User: The target is the insertion element IS150 protein InsJ-like helix-turn-helix domain-containing protein.

Target sequence: MEKPTNQQYSFEIKKEVAERHRAGETAMDLAREFGLSSEQLVRAWSWKWRKGGDEALKPKPKGRPKGSVAPKPLSEEEKLRRQIARLEAENAYLKNCGT

Starting antibody Fv, numbered sequentially along its heavy (H:) and light (L:) chains: VH: QVQLQQSGAELVKPGASVKLSCKASGYTFTSGLMYWVKQRPGQGLEWIGEIRPENGETNFNEKFKSKATLTVDKSSSTAYMQLSSLTSEDSAVYYCTRYVDVWYWGQGTLVTVSA VL: DIQMTQSPASLSVSVGETVTITCRASENKDGDVAWYQQKQGKSPQLLVYANAALYDGVPSRFSGSGSGTQYSLKINSLQSEDFGSYYCQHEANYILTFGGGTKLEIK

Backbone model:
């Protein structure tokens, strides 16, 4: 049986798991108690919650263009476009770095 | 859109202090943590410390505990880092960074300590 | 405080090769390791967090592994856009430590 690639867990479950993991419970025990597919989920939720709070565990807002958020492997054109933007930023930095 | 806008480059003398700012916009400032990172030219990254804007709690890399002071102003959604007793070892780019729904970085602030 | 020993310090490889970068913690703190890529003149970009979780939008040719004191970042079928510097970052008990970095150069 293949492991789920996008298994749905509620925000409330993610938050409880993250809180308890940060309070000292192990990822193994929490994965077992909540029937999670792996300890890695516990570690990922703990990481997100500690760094970004509740908002980091919530689903992405509806109405946000999905294509504008989910990065893909860059096309050659997009790589060049990013190089141009970087060089423009570097030029601005060098212009301001007069000392 | 989420932005972290850092203050401009600083040229300062040894022994002085400098206060760097990081103004946040486009998200709930008090949710989560704000981090500060040092990168000397041509060298790697060093974590300085973190602050929780909600309540002002901090954690520091021990190396920077007496060097850096982190504060926030919730009314202006701005995080600050003060560096004291500057030496040439403090010449570096300093970043503020924050995870929200993706990972955001400020543009960096160059501090140059020169006699 | 722990020390993170990252190796190799630099590496010159061809497109299509597989690369492994390692980080060793000086002691086991049951921490989390993240991996960052930094292009010249840009801020670091997260690749992997929580030891093995692939950050959204990062190509699947990147993978992280490890626990305890030994951690690795693997890049399969290296692409030309993968050159740059790579850093591990260990976190335990609210203390973060970066590795010394690896410069990845494409032949």
């Amino acid at each position: 049986m293949e492991k789920p690639t996008n298994q749905q867990y509620s925000f409330e479950i993610k938050k409880e798991v993250a809180e308890r993991h940060r309070a000292g419970e192990t990822a193994m025990d929490l994965a077992r108690e909540f029937g999670l597919s792996s300890e890695q989920l516990v570690r990922a939720w703990s990481w997100k919650w500690r760094k970004g709070g509740d908002e980091a565990l919530k689903p992405k807002p509806k109405g946000r263009p999905k294509g504008s958020v989910a990065p893909k492997p860059l096309s050659e054109e997009e790589k060049l476009r990013r190089q141009i933007a970087r060089l423009e930023a570097e030029n601005a930095y060098l212009k301001n770095c007069g000392t | 859109q989420v932005q972290l806008q850092q203050s401009g480059a600083e040229l300062v003398k040894p022994g002085a202090s400098v206060k760097l700012s990081c103004k946040a916009s486009g998200y709930t400032f008090t949710s989560g943590l704000m981090y500060w990172v040092k990168q000397r030219p041509g060298q790697g990254l060093e974590w300085i410390g973190e602050i929780r804007p909600e309540n002002g709690e901090t954690n520091f890399n021990e190396k920077f505990k007496s060097k850096a002071t982190l504060t926030v102003d919730k009314s202006s959604s701005t995080a600050y880092m003060q560096l004291s007793s500057l030496t040439s070892e403090d010449s570096a780019v300093y970043y503020c960074t924050r995870y929200v729904d993706v990972w955001y970085w400020g543009q960096g602030t160059l501090v140059t300590v020169s006699a | 405080d722990i020390q993170m020993t990252q190796s190799p310090a630099s590496l010159s490889v061809s497109v299509g090769e597989t690369v492994t970068i390692t980080c060793r913690a000086s002691e086991n703190k049951d921490g989390d390791v993240a991996w960052y890529q930094q292009k010249q003149g840009k801020s670091p970009q997260l690749l992997v967090y929580a030891n093995a979780a692939l950050y959204d939008g990062v190509p699947s040719r990147f993978s992280g592994s490890g626990s305890g004191t030994q951690y690795s970042l693997k890049i399969n079928s290296l692409q030309s856009e993968d050159f740059g510097s790579y850093y591990c970052q260990h976190e335990a008990n609210y203390i973060l430590t970066f590795g010394g970095g690896t410069k990845l150069e494409i032949k």

Reply: Every structure and binding effect discussed here is a computational prediction, not a measurement.

User: Would L:p.Asn51Trp bind the target better or worse than the starting design, our template?

Reply: Neither; predicted binding is about the same. In CDR-L2, asparagine only grazes the target's Arg43, whereas tryptophan packs against it. However, the pose shifts, and the salt bridges from L:Asp30 to Arg43 and H:Glu50 to target Arg50 disappear, along with a hydrogen bond to target Lys51. These losses may cancel the gain, and the template stays.

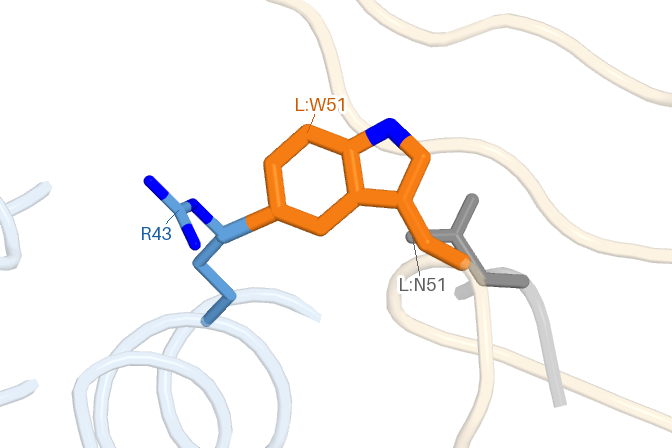
L:p.Asn51Trp beside target Arg43, with the old side chain gray, the new one orange and target residues blue. The close-ups each come from a single predicted structure, whose polar contacts are dashed; the text counts only contacts that most of the models share.

User: Does H:p.Tyr99Arg strengthen or weaken the complex?

Reply: It is predicted to weaken it, so the change is dropped. This CDR-H3 tyrosine lies against the target's Trp47, Lys48, Lys51 and Ala56. With arginine, no reliable pose emerges. A positive charge plausibly sits badly between lysines.

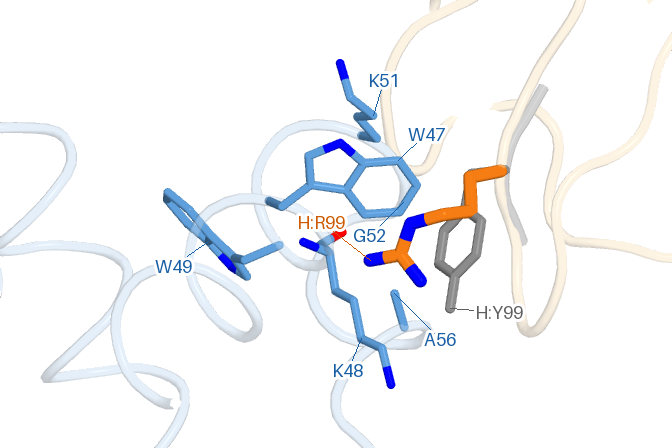
H:p.Tyr99Arg laid onto the template's pose, near target Trp47, Lys48, Lys51 and Ala56.

User: Quick check on H:p.Leu33Thr with H:p.Tyr35Val: gain, loss or wash?

Reply: A predicted wash, leaving the template unchanged. In CDR-H1, threonine keeps leucine's backbone hydrogen bond with target Lys51 but not its packing on target Arg50. Valine loses tyrosine's contacts with Lys51. Arg50 also trades its salt bridge with H:Glu50 for one with L:Asp32, which may help compensate.

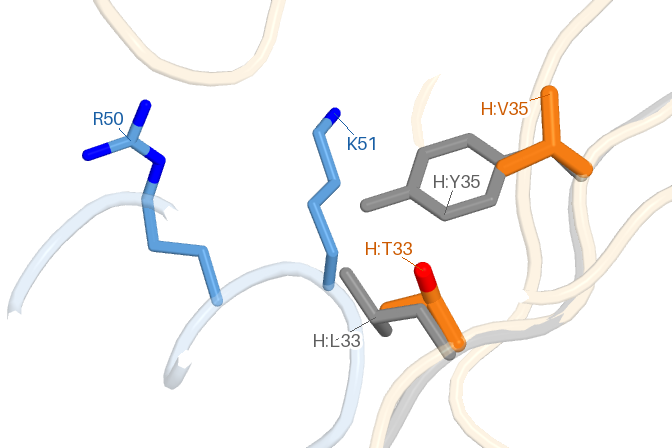
H:p.Leu33Thr and H:p.Tyr35Val near target Arg50 and Lys51, with the template laid onto the new pose.

User: Should H:p.Gly32Val with L:p.Gly31Glu bind worse than the template?

Reply: No, it should bind about the same, and neither change is kept. The CDR-H1 valine packs on target Gly52, which glycine only brushed, but neighbouring H:Ser31 and H:Leu33 lose hydrogen bonds to the target's backbone. The CDR-L1 glutamate finds no stable partner, although the glycine it replaces lay near target Arg43.

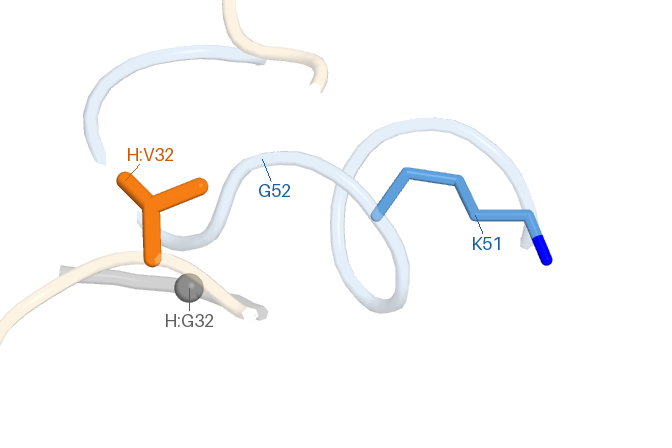
H:p.Gly32Val near target Lys51 and Gly52, with the template laid onto the new pose.

User: Assess whether H:p.Leu33Asn damages binding.

Reply: It doesn't; predicted binding improves, and this design becomes the template. Leucine packed on target Arg50 and made a backbone hydrogen bond with Lys51, while asparagine hardly reaches either. H:Ser31 loses its bond to target Gly52, and H:Tyr35 its hold on Lys51. These contacts don't explain the gain.

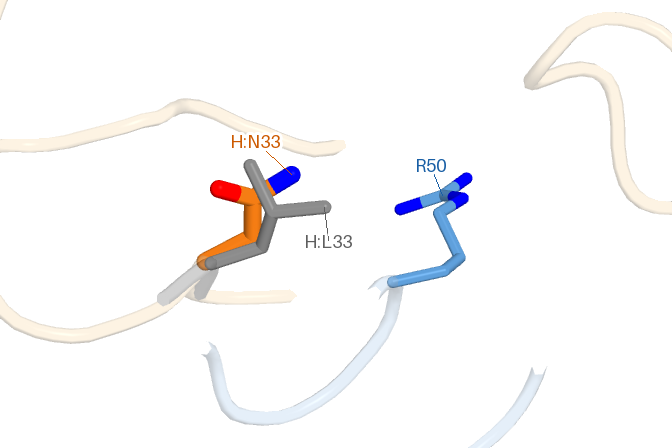
H:p.Leu33Asn beside target Arg50, with the previous template laid onto the new pose.

User: Which better describes L:p.Tyr49Arg: a stronger binder than the template, or a weaker one?

Reply: A far weaker one by prediction, so it is discarded. This framework tyrosine rests on Ala44, Trp47 and Lys48 of a target helix, and the arginine design has no trustworthy pose. The swap likely removes a useful flat surface while bringing positive charge close to Lys48.

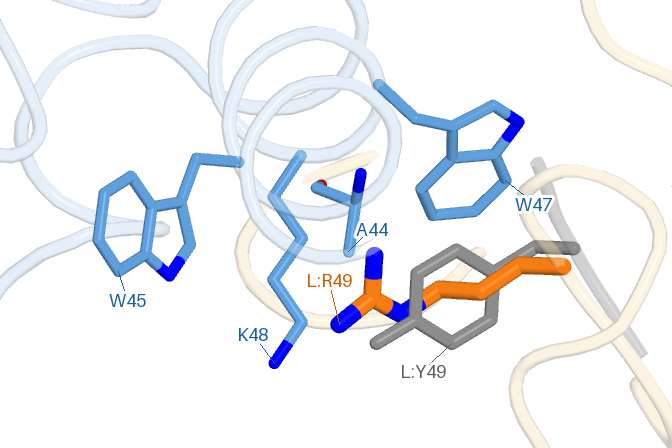
L:p.Tyr49Arg laid onto the template's pose, near target Ala44, Trp47 and Lys48.

User: With H:Asn33 now in place, would H:p.Tyr99Arg bind better or worse than the template?

Reply: Far worse, the prediction says, and tyrosine stays. Here its ring packs on target Trp47, Lys51 and Ala56, and arginine again yields no dependable pose. Seeing this in both backgrounds supports the idea that the site disfavors positive charge.

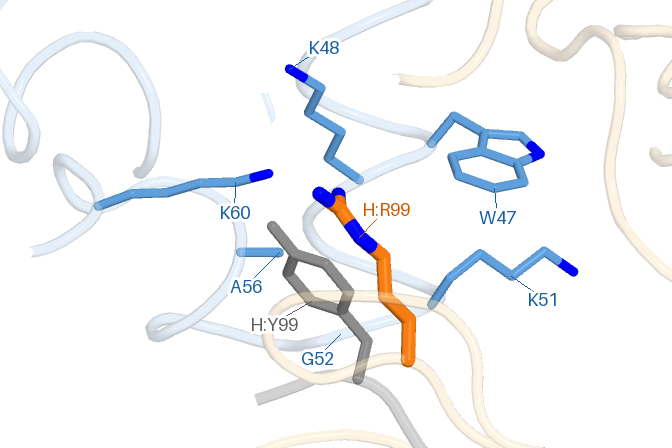
H:p.Tyr99Arg among target Trp47, Lys48, Lys51 and Ala56.

User: Does L:p.Leu96Asn strengthen or weaken the complex?

Reply: It is predicted to do neither and isn't kept. In CDR-L3, leucine skims target Arg50 and Lys51, and asparagine only Lys51. The pose moves, so that L:Tyr94 gains packing and a hydrogen bond with target Arg22, while Arg50 and Arg43 lose polar partners. The exchange appears to even out.

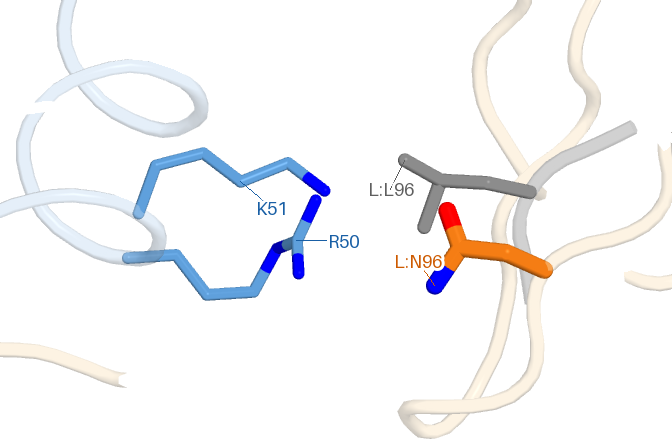
L:p.Leu96Asn near target Arg50 and Lys51.

User: H:p.Ser31Lys with H:p.Tyr99Thr: gain, loss or wash?

Reply: A wash in the prediction, so the template holds. The CDR-H1 lysine forms a salt bridge with target Glu55, which serine only grazed. Threonine keeps tyrosine's packing on target Lys51 but gives up Trp47 and Ala56, and the pose shifts. The new charge pair may offset the missing ring, though neither change is tested alone.

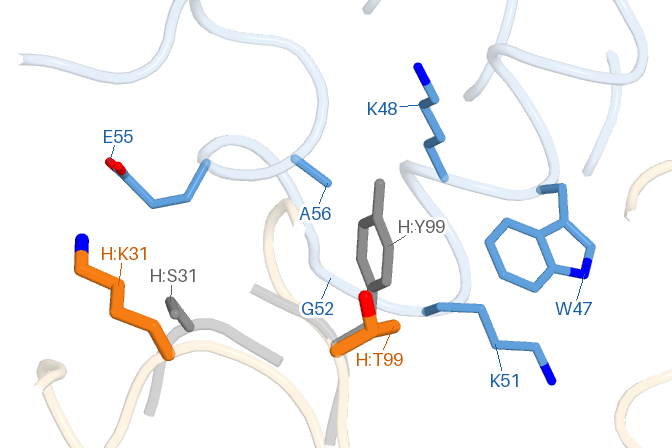
H:p.Tyr99Thr and H:p.Ser31Lys near target Trp47, Lys51, Glu55 and Ala56.

User: Should we expect L:p.Ala52Arg to bind worse than the template?

Reply: No, expect about the same; it isn't carried forward. Arginine in CDR-L2 reaches far enough to pack on target Gln40, which alanine scarcely meets. H:Tyr35 and L:Tyr94 also gain hydrogen bonds with target Arg50, yet the added contacts bring no clear benefit.

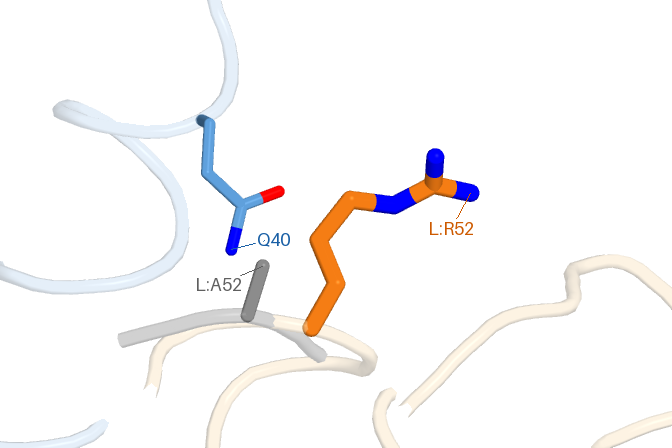
L:p.Ala52Arg beside target Gln40.

User: Assess whether L:p.Ala50Pro damages binding.

Reply: It does; predicted binding suffers, and alanine stays. This CDR-L2 alanine packs on target Arg43 and hydrogen-bonds to Gln40 through its backbone. Proline, which has no backbone NH, loses both contacts and rests on target Trp47 in a shifted pose. New bonds from H:Ser31 to target Gly52 and Glu55 apparently cannot compensate.

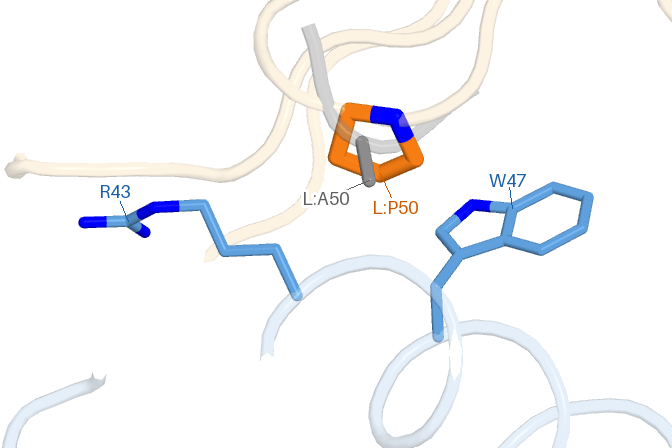
L:p.Ala50Pro near target Arg43 and Trp47, with the template laid onto the new pose.

User: Is H:p.Trp103Gln a stronger binder than the template, or a weaker one?

Reply: A far stronger one by prediction, and it becomes the template. The CDR-H3 tryptophan packed on target Trp47 and Lys51, while glutamine only brushes Trp47. As the pose shifts, H:Asn33 gains a backbone hydrogen bond with Lys51, and H:Tyr35 packs on that lysine again. Removing the bulky ring may let the heavy chain settle more favorably.

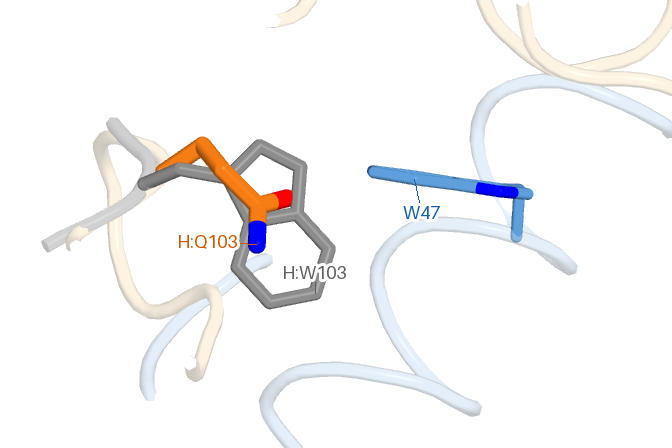
H:p.Trp103Gln beside target Trp47, with the previous template laid onto the new pose.

User: Would L:p.Gly31Lys with L:p.Ala50Ser bind better or worse than the template?

Reply: Predicted binding is far worse, so both are dropped. Serine keeps alanine's bond to target Gln40 and adds one to the backbone of Arg43, but stops packing on Trp47. Lysine finds no lasting contact, and adjacent L:Asp32 loses its salt bridge with Arg43. Repulsion between the lysine and Arg43 is plausible, but either change could be responsible.

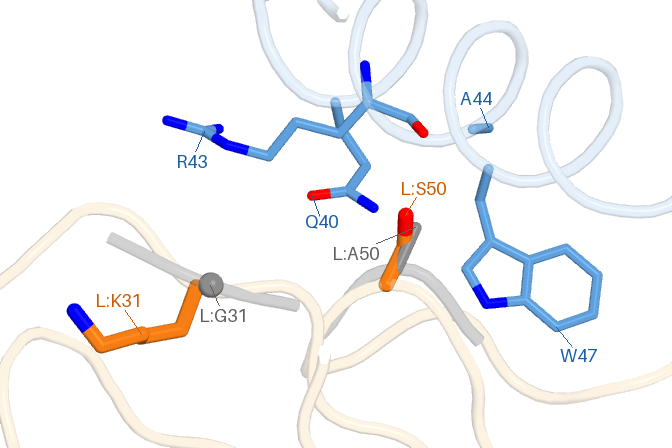
L:p.Ala50Ser and L:p.Gly31Lys near target Gln40, Arg43, Ala44 and Trp47.

User: Does H:p.Val102Ala strengthen or weaken the complex?

Reply: Neither, according to the prediction, and the template stands. This CDR-H3 valine only skims Gly67 in a target loop, and alanine is just as loosely placed near Pro65 and Gly67. The side chain seems to contribute little.

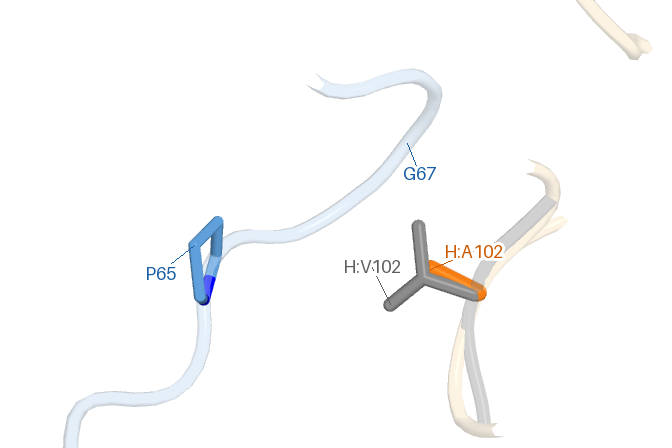
H:p.Val102Ala near target Pro65 and Gly67, with the template laid onto the new pose.

User: H:p.Gly56Asp with L:p.Tyr94Asp: gain, loss or wash?

Reply: A predicted gain, and both enter the template. In CDR-L3, tyrosine's packing on target Arg50 gives way to an aspartate salt bridge with target Arg22, which L:Glu91 releases. The CDR-H2 position has no consistent contact before or after. Extra negative charge probably suits this basic surface, but the credit belongs to the pair.

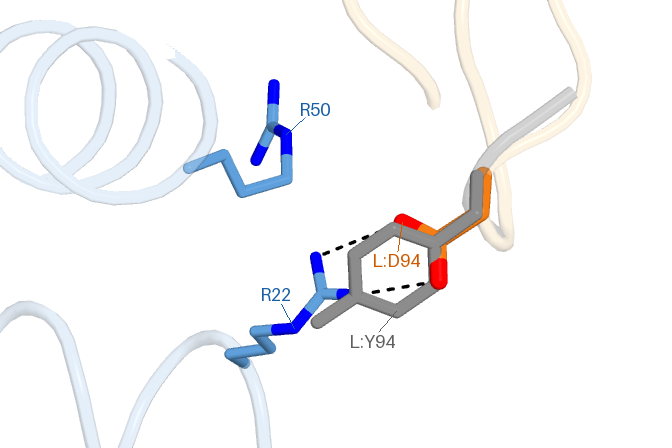
L:p.Tyr94Asp near target Arg22 and Arg50, with the previous template laid onto the new pose.

User: Should H:p.Val102Thr with L:p.Glu91Asp bind worse than the template?

Reply: Yes, it is expected to, and neither is kept. The CDR-L3 aspartate retains glutamate's salt bridges with target Arg50 and Lys51, while threonine loses valine's faint contact with target Val69. The pose shifts, and H:Asp101 loses its salt bridge with target Arg64. The shorter acid might pull the binder out of position, or threonine might disturb CDR-H3.

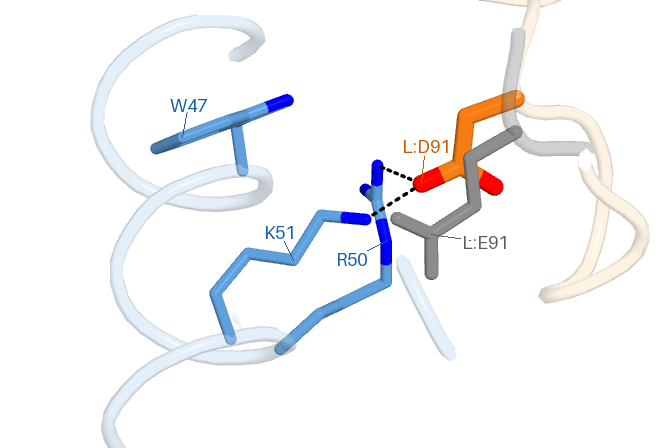
L:p.Glu91Asp near target Trp47, Arg50 and Lys51.

User: Assess whether L:p.Ala50Leu damages binding.

Reply: It does; predicted binding suffers badly, and the change is rejected. Leucine packs on target Arg43, Ala44 and Trp47 but loses alanine's backbone bond to Gln40. Next door, L:Tyr49 comes off Ala44 and Lys48. Together with the proline and serine designs, this suggests a snug site with little room beyond a methyl group.

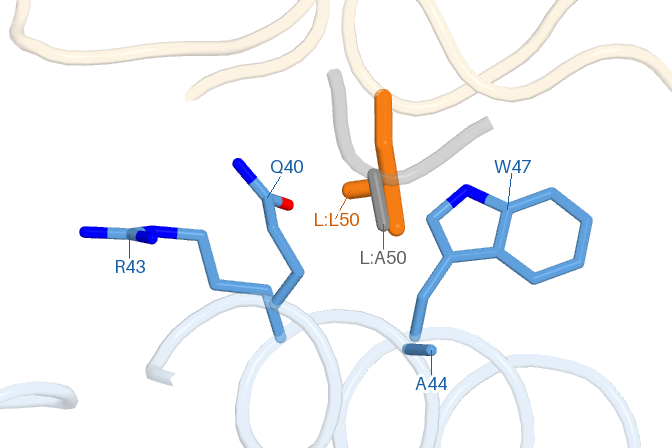
L:p.Ala50Leu among target Gln40, Arg43, Ala44 and Trp47.

User: Which design comes out best overall?

Reply: The one carrying H:p.Leu33Asn, H:p.Gly56Asp, H:p.Trp103Gln and L:p.Tyr94Asp. It is predicted to bind far better than the starting design, with moderate confidence in its modelled interface.

Its sequence is: VH: QVQLQQSGAELVKPGASVKLSCKASGYTFTSGNMYWVKQRPGQGLEWIGEIRPENDETNFNEKFKSKATLTVDKSSSTAYMQLSSLTSEDSAVYYCTRYVDVQYWGQGTLVTVSA VL: DIQMTQSPASLSVSVGETVTITCRASENKDGDVAWYQQKQGKSPQLLVYANAALYDGVPSRFSGSGSGTQYSLKINSLQSEDFGSYYCQHEANDILTFGGGTKLEIK

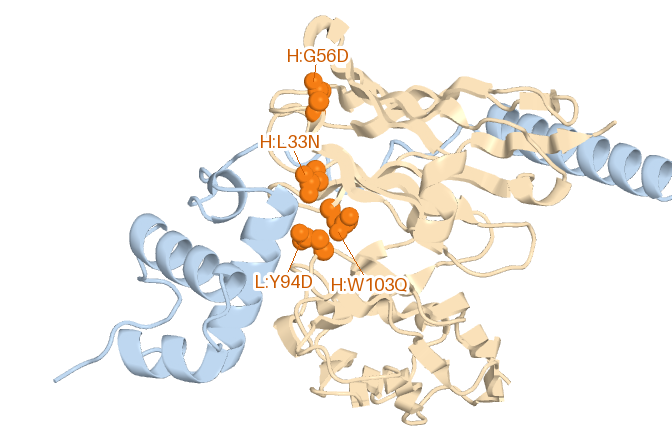
The whole final complex, with the target pale blue, the binder pale orange and side chains that differ from the start as orange spheres.

User: What does this target want from a binder?

Reply: The predictions favor close packing around the target's Trp47, surrounded by acidic side chains. L:Leu46, L:Tyr49, L:Ala50 and H:Tyr99 cover that tryptophan and its neighbours. Tyrosine suits both L:49 and H:99, although threonine at H:99 is tolerated alongside H:Lys31. L:50 does best as alanine, with its backbone bonded to target Gln40.

Among the acids, L:Asp30 and L:Asp32 pair with target Arg43, L:Asp32 and L:Glu91 with Arg50, L:Glu91 with Lys51, L:Asp94 with Arg22, and H:Asp101 with Arg64. Polar amides are favored over the original hydrophobic residues at H:33 and H:103, even though they pack less against the target.

The predictions argue against arginine at H:99 or L:49, and against proline or leucine at L:50. They also disfavor L:Lys31 combined with L:Ser50, and L:Asp91 combined with H:Thr102. Adding bulk at L:51 or L:52 creates contacts but no predicted gain.